# Editing a nanobody against a Runella phage tail collar domain

The nanobody covered a surface of the Runella phage tail collar domain-containing protein made of an asparagine-bearing loop, neighbouring strands, and a largely hydrophobic helix with the loops beyond it.

Target sequence: MARKGQIALFAGNFTPKGWALCNGENGTPNIPDMVYDEYDNTISYFVATEDHEDFYLGFIYPTATDFAPNGWSFCDGQLMDINQNTALFSLLGPTYGGDMRKTFGLPKIAKLKTNNATDSGKNFIRYIICTRSGGFPWRS

Starting nanobody: QVQLQESGGGLVQAGGSLRLSCAASGNINSFAYPGWYRQAPGKEREFVAGIGFRKTKYADSVKGRFTISRDNAKNTVYLQMNSLKPEDTAVYYCAAGDPPLGIFYWGQGTQVTVSS

Backbone model:
């Protein structure tokens, strides 16, 4: 769920219905893309232009939990099955890897240390991407 | 249904240039990450370049030599290929996603052959 004016990362290159790219046009803030790994890969910020009740495919959120909720995956660069994830594949394509026959990749976004992060990997901020949620809001 | 049509392939000497075009039957701005892919004989298809709203992405093997661009008025995506090498010889495919339909479209391909 997102309220009007909320900023979020979106892994696609199109504008979801009810969001605007944060490029400084049409009253949006000009927010530089997130550089999320050492290879200069980027993800763009969007601002909600209305309230949203549903989670959307391809939105990315930070979390401090050790688990990804049902319908979300950690952005660890893992490969996804195309046949089981056709809508997400049509959004991401080969942008984040995969063999383009059976698999495609998710973004690989490095964990962020917190002041109480442990050597065993607890208390990091991780990023999750929506892989399976309620309807795609592209055009209604 | 969307169709992608590549053009501009051909035979060129090493060091030369070619410009590939990908014309879409639908609005190219509504497609996710339109881009270029290639497949050399006996090899797997690989990503070459992709273009988003304000970011472009290139395979390491073509950075500095290839430039992807789009012309929204003509509903077309381009690949400018400079300093071509024999290793660039492949069938080049245009591709893009249509997330509302859950479909990823591929063109038929255009042959690029770079002679030494």
């Amino acid at each position: 769920m997102a309220r009007k004016g909320q900023i979020a990362l979106f892994a696609g290159n199109f504008t979801p219905k009810g969001w605007a790219l944060c490029n400084g046009e049409n009253g949006t803030p000009n927010i530089p893309d997130m550089v999320y790994d050492e290879y200069d890969n980027t993800i763009s910020y969007f601002v909600a232009t209305e309230d949203h009740e549903d989670f959307y495919l391809g939105f990315i959120y930070p979390t401090a939990t050790d688990f990804a909720p049902n319908g979300w995956s950690f952005c660890d660069g893992q490969l996804m099955d195309i046949n089981q994830n056709t809508a997400l594949f049509s959004l991401l394509g080969p942008t984040y890897g995969g063999d383009m026959r059976k698999t495609f990749g998710l973004p690989k976004i490095a964990k962020l240390k917190t002041n109480n992060a442990t050597d065993s990997g607890k208390n990091f901020i991780r990023y999750i991407i929506c892989t399976r949620s309620g309807g795609f809001p592209w055009r209604s | 249904q969307v169709q992608l049509q590549e053009s501009g392939g051909g035979l060129v000497q090493a060091g030369g240039s070619l410009r590939l075009s990908c014309a879409a039957s639908g609005n190219i701005n509504s497609f996710a990450y339109p881009g270029w892919y290639r497949q050399a004989p006996g090899k797997e298809r690989e990503f070459v370049a992709g273009i988003g709203f304000r970011k472009t992405k290139y395979a390491d093997s073509v950075k500095g030599r290839f430039t992807i661009s789009r012309d929204n008025a003509k509903n077309t995506v381009y690949l400018q290929m400079n300093s071509l090498k024999p290793e660039d010889t492949a069938v080049y495919y245009c591709a893009a996603g249509d997330p509302p339909l859950g479909i990823f479209y591929w063109g038929q391909g255009t042959q690029v052959t770079v002679s030494s």

All structures, and the effect of every edit, were computed rather than measured. Numbering runs sequentially along each chain, without an antibody scheme. Each variant was compared with the parent sequence, the best design up to that point.

## 1. F31L+R54P

The binder's Phe31 in CDR1 grazed target Asn13, and Arg54 in CDR2 formed a salt bridge with target Asp33. The variant ranked lower, with no reliable binding pose. Proline may have strained CDR2, but the two edits could not be separated.

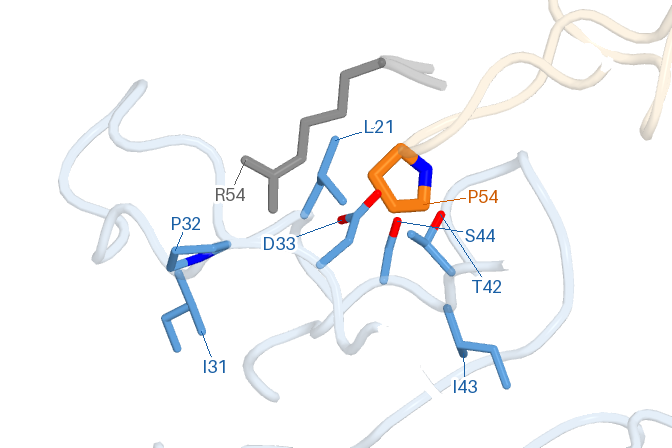
R54P on the parent's pose near target Leu21, Asp33 and Ser44, with the old side chain gray, the new one orange and target residues blue. These views use one predicted model apiece and draw its polar contacts as dashes; some don't hold up in repeat predictions, and the text doesn't count them.

## 2. R54L

Leucine alone replaced Arg54, the partner of target Asp33. Predicted affinity was higher, and this became the parent sequence. Leu54 packed against target Asn13, Phe14 and Phe46 and made a backbone hydrogen bond with Asn13, while binder Lys55 gained bonds to target Asn13 and Ser44. Covering the aromatic patch probably outweighed arginine's salt bridge.

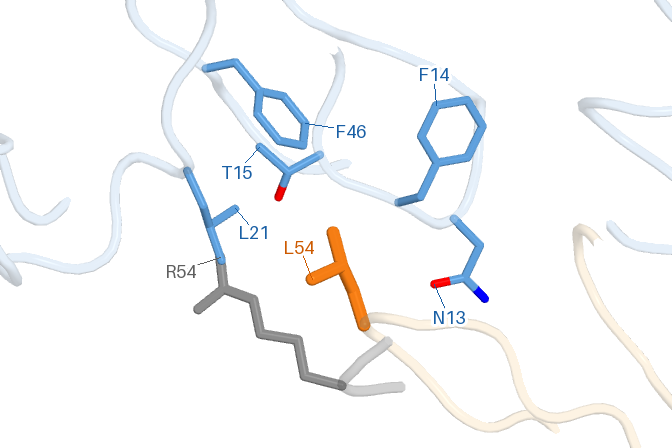
R54L beside target Asn13, Phe14 and Phe46, with the old binder overlaid on the new pose.

## 3. P100E

Pro100 in CDR3 rested against target Trp138. With glutamate there, predicted affinity was essentially unchanged, and the parent sequence stayed. Glu100 kept the contact, suggesting that it did not require proline's ring.

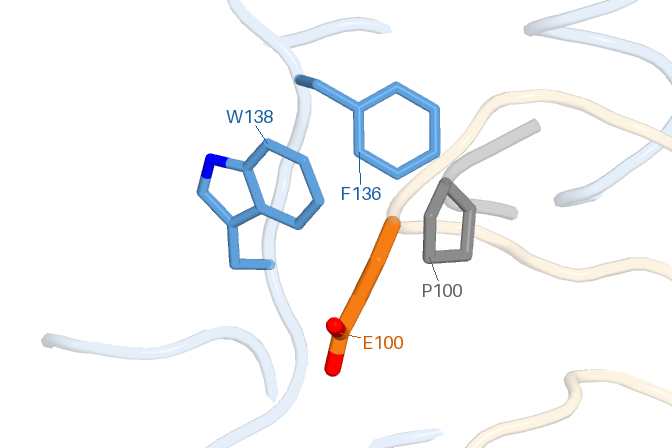
P100E beside target Phe136 and Trp138.

## 4. Y33K

The binder's Tyr33 lay against target Leu92 and Pro94. Lysine scored far below it, and the model could not place the binder reliably. A flexible, charged chain was probably a poor substitute for a flat ring on this nonpolar surface.

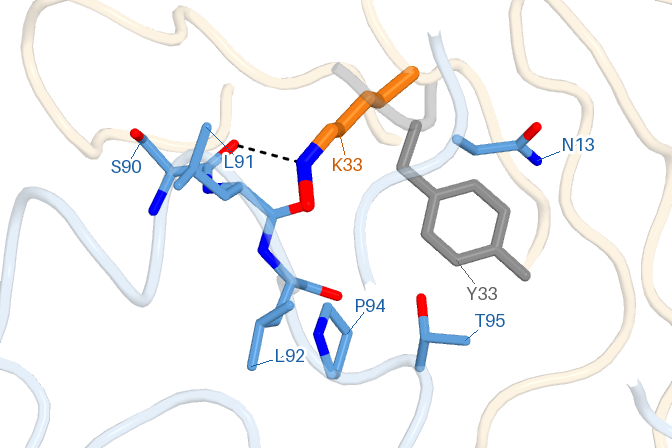
Y33K near target Leu91, Leu92, Pro94 and Thr95.

## 5. K55N

Lys55 in CDR2 formed a salt bridge with target Asp33 and hydrogen bonds with target Asn13, Thr42 and Ser44. The edit was expected to reduce affinity sharply. No dependable pose emerged; asparagine may have been too short to span these partners.

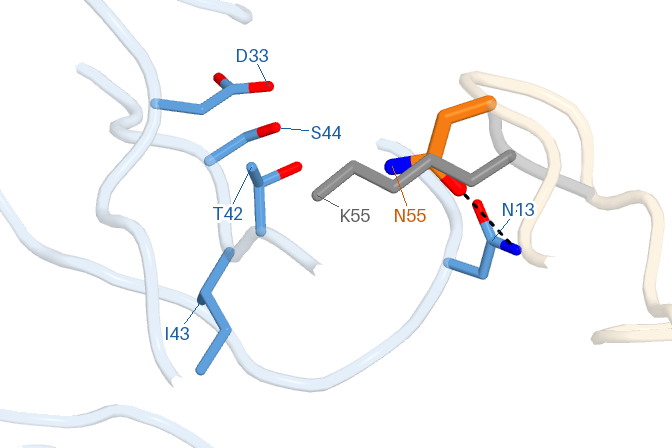
K55N near target Asn13, Asp33, Thr42 and Ser44.

## 6. G52T+L54F+F104M

Binder Gly52 brushed target Asn13, Leu54 lay against target Asn13, Phe14 and Phe46, and Phe104 in CDR3 contacted target Phe89. This combination ranked much lower and left the pose uncertain. Added bulk may have crowded CDR2, or CDR3 may have missed its aromatic ring.

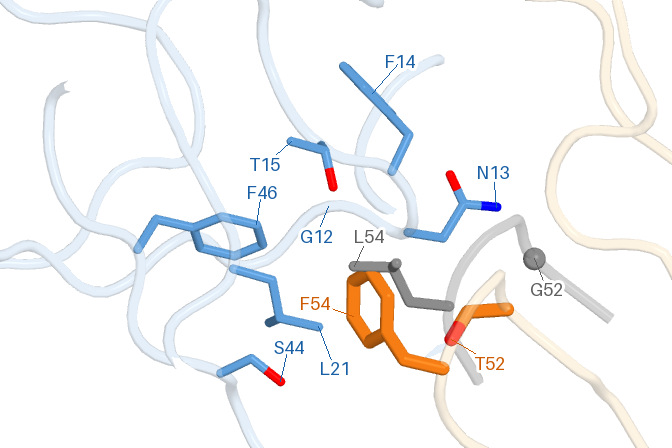
L54F and G52T near target Asn13, Phe14 and Phe46.

## 7. F53Q+K55R+G97L

Binder Phe53 bonded backbone to backbone with target Asn13 and touched target Phe14 and Arg139. Lys55 held its polar network, and Gly97 in CDR3 had no consistent partner. Predicted affinity was far higher, and all three edits were carried forward.

Gln53 retained the Asn13 and Phe14 contacts, Arg55 engaged target Asn13, Asp33 and Ser44, and Leu97 reached target Phe89. Binder Tyr33 also gained a hydrogen bond to target Thr95, and framework Glu44 a salt bridge to target Arg101. The added hydrophobic contact was a plausible contributor, although no edit was tested alone.

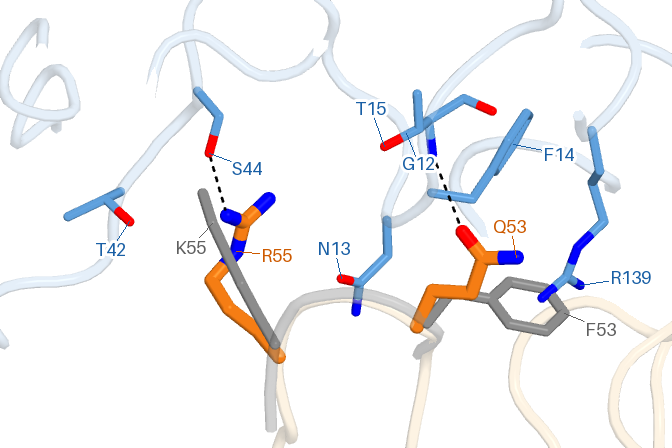
K55R and F53Q beside target Asn13, Phe14, Ser44 and Arg139.

## 8. R55N+L101N

Binder Arg55 linked target Asn13, Asp33 and Ser44, while Leu101 in CDR3 only skimmed target Thr86. The variant scored well below the parent sequence. Asn101 remained peripheral, Asn55 merely grazed Asn13, and binder Leu54 and Lys57 each lost a hydrogen bond. Given variant 5, the short side chain at 55 was the likelier cause.

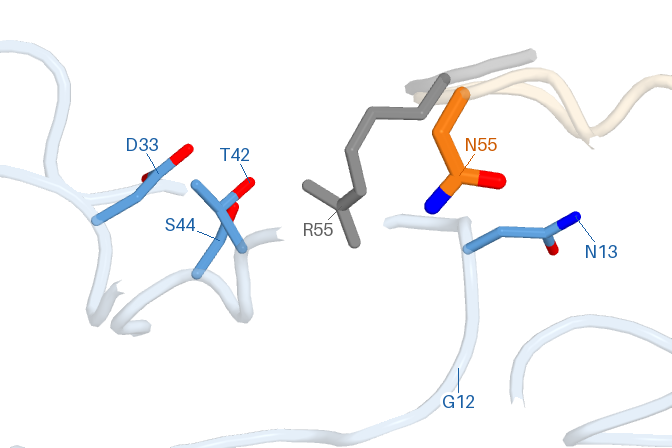
R55N near target Asn13, Asp33 and Ser44.

## 9. L54V+R55Y

Binder Leu54 bonded to target Asn13 and covered target Phe14, next to Arg55 and its polar partners. Together, the edits were expected to reduce affinity. Val54 kept similar packing and added target Leu21, while Tyr55 lay against Asn13 and bonded to the backbone of target Thr42. The salt bridges to target Asp33 and Arg101 disappeared, and the new contacts apparently did not compensate.

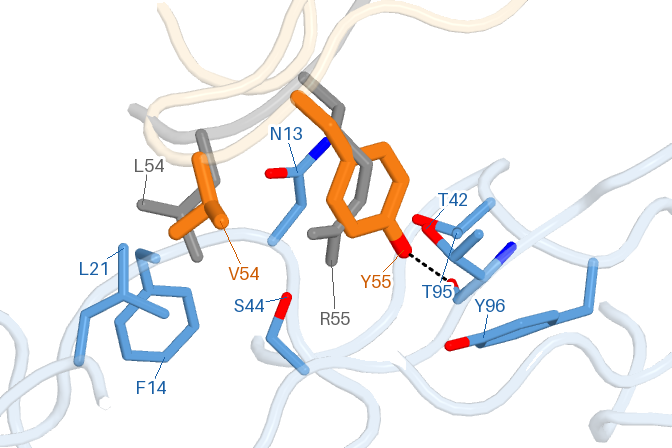
L54V and R55Y beside target Asn13, Phe14, Leu21 and Thr42.

## 10. Y33I

Binder Tyr33 now covered target Asn13 and the stretch from Leu92 to Thr95, hydrogen bonding to Thr95. Isoleucine ranked far lower and gave no trustworthy pose. Taken with the lysine result, this suggested that a flat ring able to hydrogen bond mattered more than hydrophobicity alone.

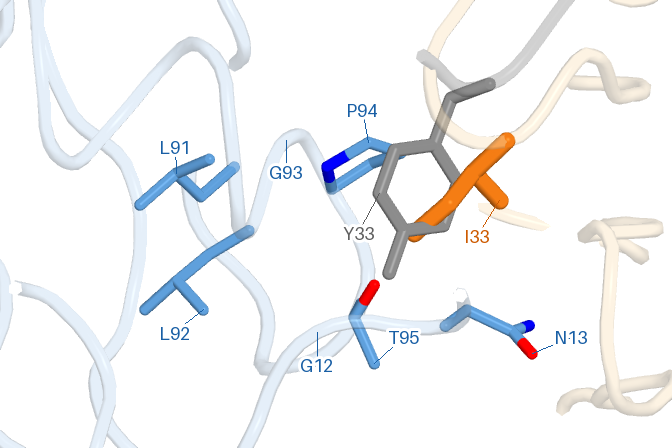
Y33I near target Asn13, Leu92, Pro94 and Thr95.

## 11. R55L

Leucine replaced binder Arg55, the link to target Asn13, Asp33 and Ser44. Predicted affinity was much lower. Leu55 kept only the backbone bond with Asn13, and the framework lost contacts with target Pro94 and Arg101. Leucine probably offered neither the reach of arginine nor a broad packing face in exchange.

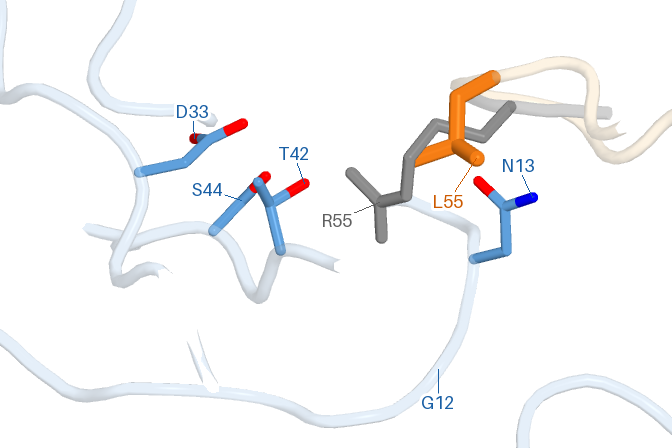
R55L near target Asn13, Asp33 and Ser44.

## 12. F104W

The binder's Phe104 sat against target Phe89 and Met100. Tryptophan was expected to reduce affinity greatly. It retained Phe89 but lost Met100, and binder Lys57 lost its bond to the backbone of target Thr95. The larger ring may have shifted how the binder sat.

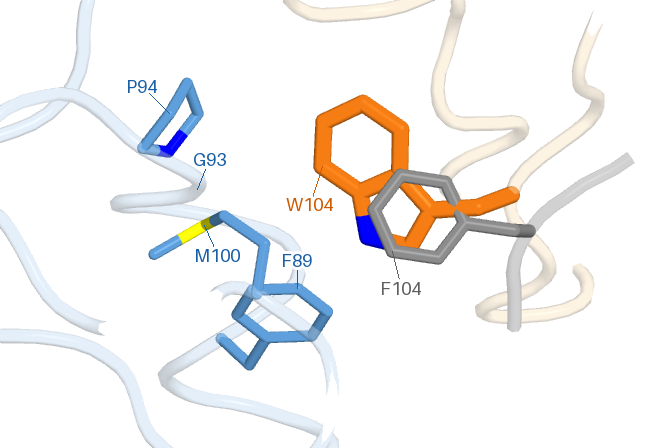
F104W beside target Phe89 and Met100.

## 13. Q53I

Binder Gln53 paired its backbone with target Asn13 and leaned on target Phe14. The isoleucine variant scored far below the parent sequence. Ile53 preserved both contacts, so these did not explain the drop. Neighbouring Leu54 lost its backbone pairing with Asn13, and bonds to target Thr95 and Arg101 also went, hinting that a side chain branched near the backbone disturbed the loop.

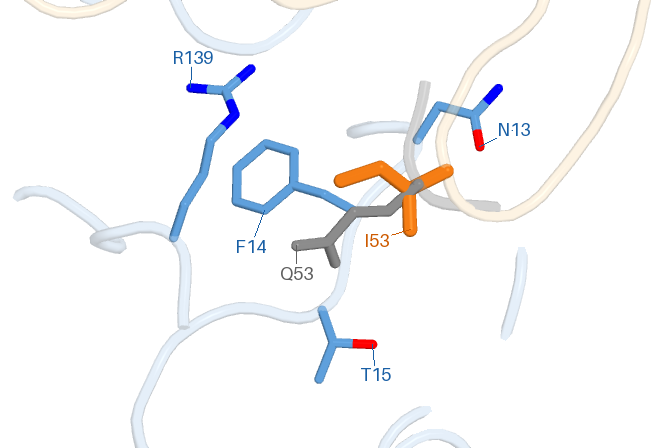
Q53I beside target Asn13, Phe14 and Thr15.

## 14. Y33H+K57D

Binder Tyr33 and Lys57 both touched and hydrogen bonded to target Thr95, with Tyr33 also covering target Asn13 and Leu92 through Pro94. The pair was expected to enhance affinity and entered the parent sequence.

His33 packed along target Leu91 through Pro94 and bonded to the backbone of Leu91 and Gly93, while Asp57 bonded to Thr95. Binder Pro100 gained a backbone bond with target Ala87, and Arg55 gained one to the backbone of target Gly12 while losing target Asn13 and Asp33. The smaller polar ring may have suited the helix end, but the credit belonged to the pair.

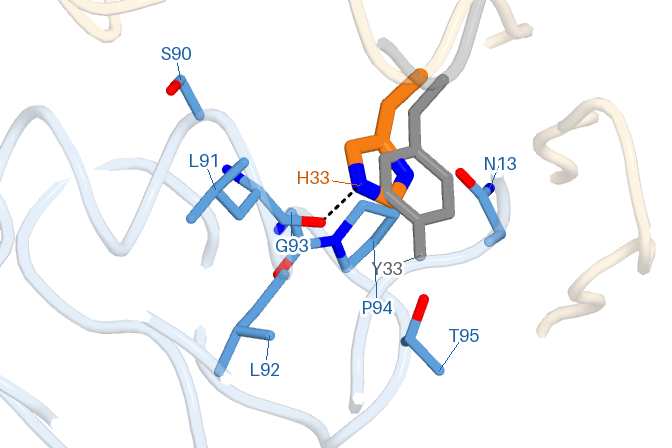
Y33H beside target Leu91, Leu92, Gly93 and Pro94.

## 15. R55F

Binder Arg55 now hydrogen bonded to target Ser44 and the backbone of target Gly12. Phenylalanine ranked about level with it and was not adopted. Phe55 packed against target Gly12, Asn13 and Thr95, and binder His33 gained a bond to Asn13. With the salt bridge already gone, a broad ring could apparently stand in for arginine.

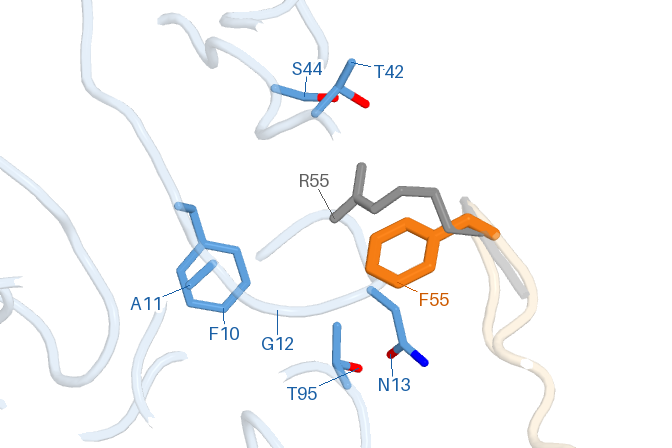
R55F beside target Gly12, Asn13, Ser44 and Thr95.

## 16. F31W+G102F

Binder Phe31 lightly touched target Arg139, and Gly102 in CDR3 skirted target Thr86, Phe89 and Ser90. Enlarging both left predicted affinity far lower. Trp31 stayed marginal and Phe102 packed against Thr86 and Ser90, but binder Asp57 lost target Thr95 and Pro99 lost target Phe136. The extra bulk may have displaced existing contacts.

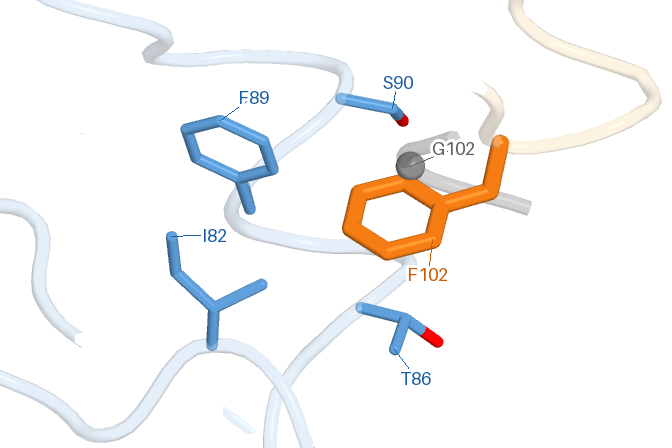
G102F beside target Thr86, Phe89 and Ser90.

## 17. R55K+P99R+F104K

Binder Arg55 bonded to target Gly12 and Ser44, Pro99 touched target Phe136, and Phe104 contacted target Phe89 and Met100. This variant ranked far below the parent sequence, without a credible pose. Since lysine had served at 55 earlier, the charges placed against hydrophobic partners in CDR3 were the likelier cause.

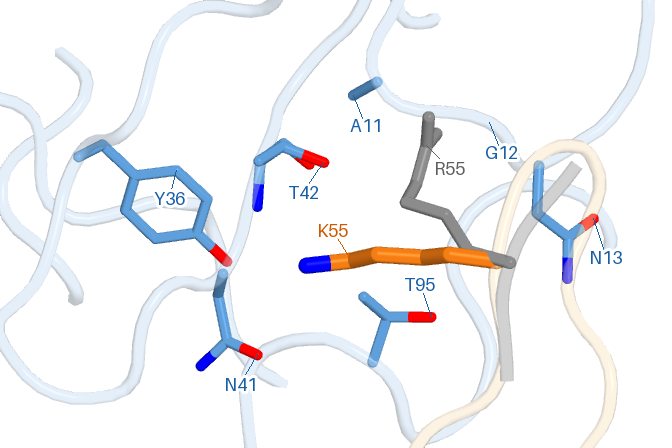
R55K on the parent's pose near target Gly12, Asn13 and Thr42.

## What the predictions favored

Variant 14 was the best design, carrying Y33H+F53Q+R54L+K55R+K57D+G97L. It ranked far above the start, and its interface was modelled with confidence.

Final nanobody: QVQLQESGGGLVQAGGSLRLSCAASGNINSFAHPGWYRQAPGKEREFVAGIGQLRTDYADSVKGRFTISRDNAKNTVYLQMNSLKPEDTAVYYCAALDPPLGIFYWGQGTQVTVSS

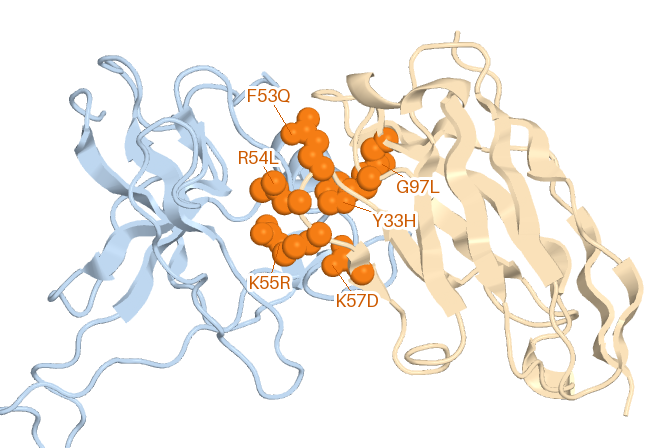
The whole final complex, with the target pale blue, the binder pale orange and side chains that differ from the start as orange spheres.

Around target Asn13, the predictions favored backbone pairing from binder positions 53 and 54, with glutamine over isoleucine at 53 and leucine at 54 covering target Phe14, Leu21 and Phe46. Binder position 55 suited a long basic side chain reaching target Ser44, although phenylalanine did as well in the final design. Asparagine and leucine fared poorly there.

At the end of the target helix, they favored a hydrogen-bonding ring at binder position 33, best as histidine together with Asp57 beside target Thr95. Hydrophobic CDR3 residues covered the rest: Leu97 and Phe104 at target Phe89, and Pro99 and Pro100 at target Phe136, with position 100 also tolerating glutamate. Framework Tyr37, Phe47 and Glu44 met target Met100, Pro94 and Arg101, respectively.

The predictions disfavored lysine or isoleucine at binder position 33 and tryptophan at 104. Less certainly, because these came with other edits, they argued against proline at 54, added bulk at 31, 52 and 102, and positive charge at 99 and 104.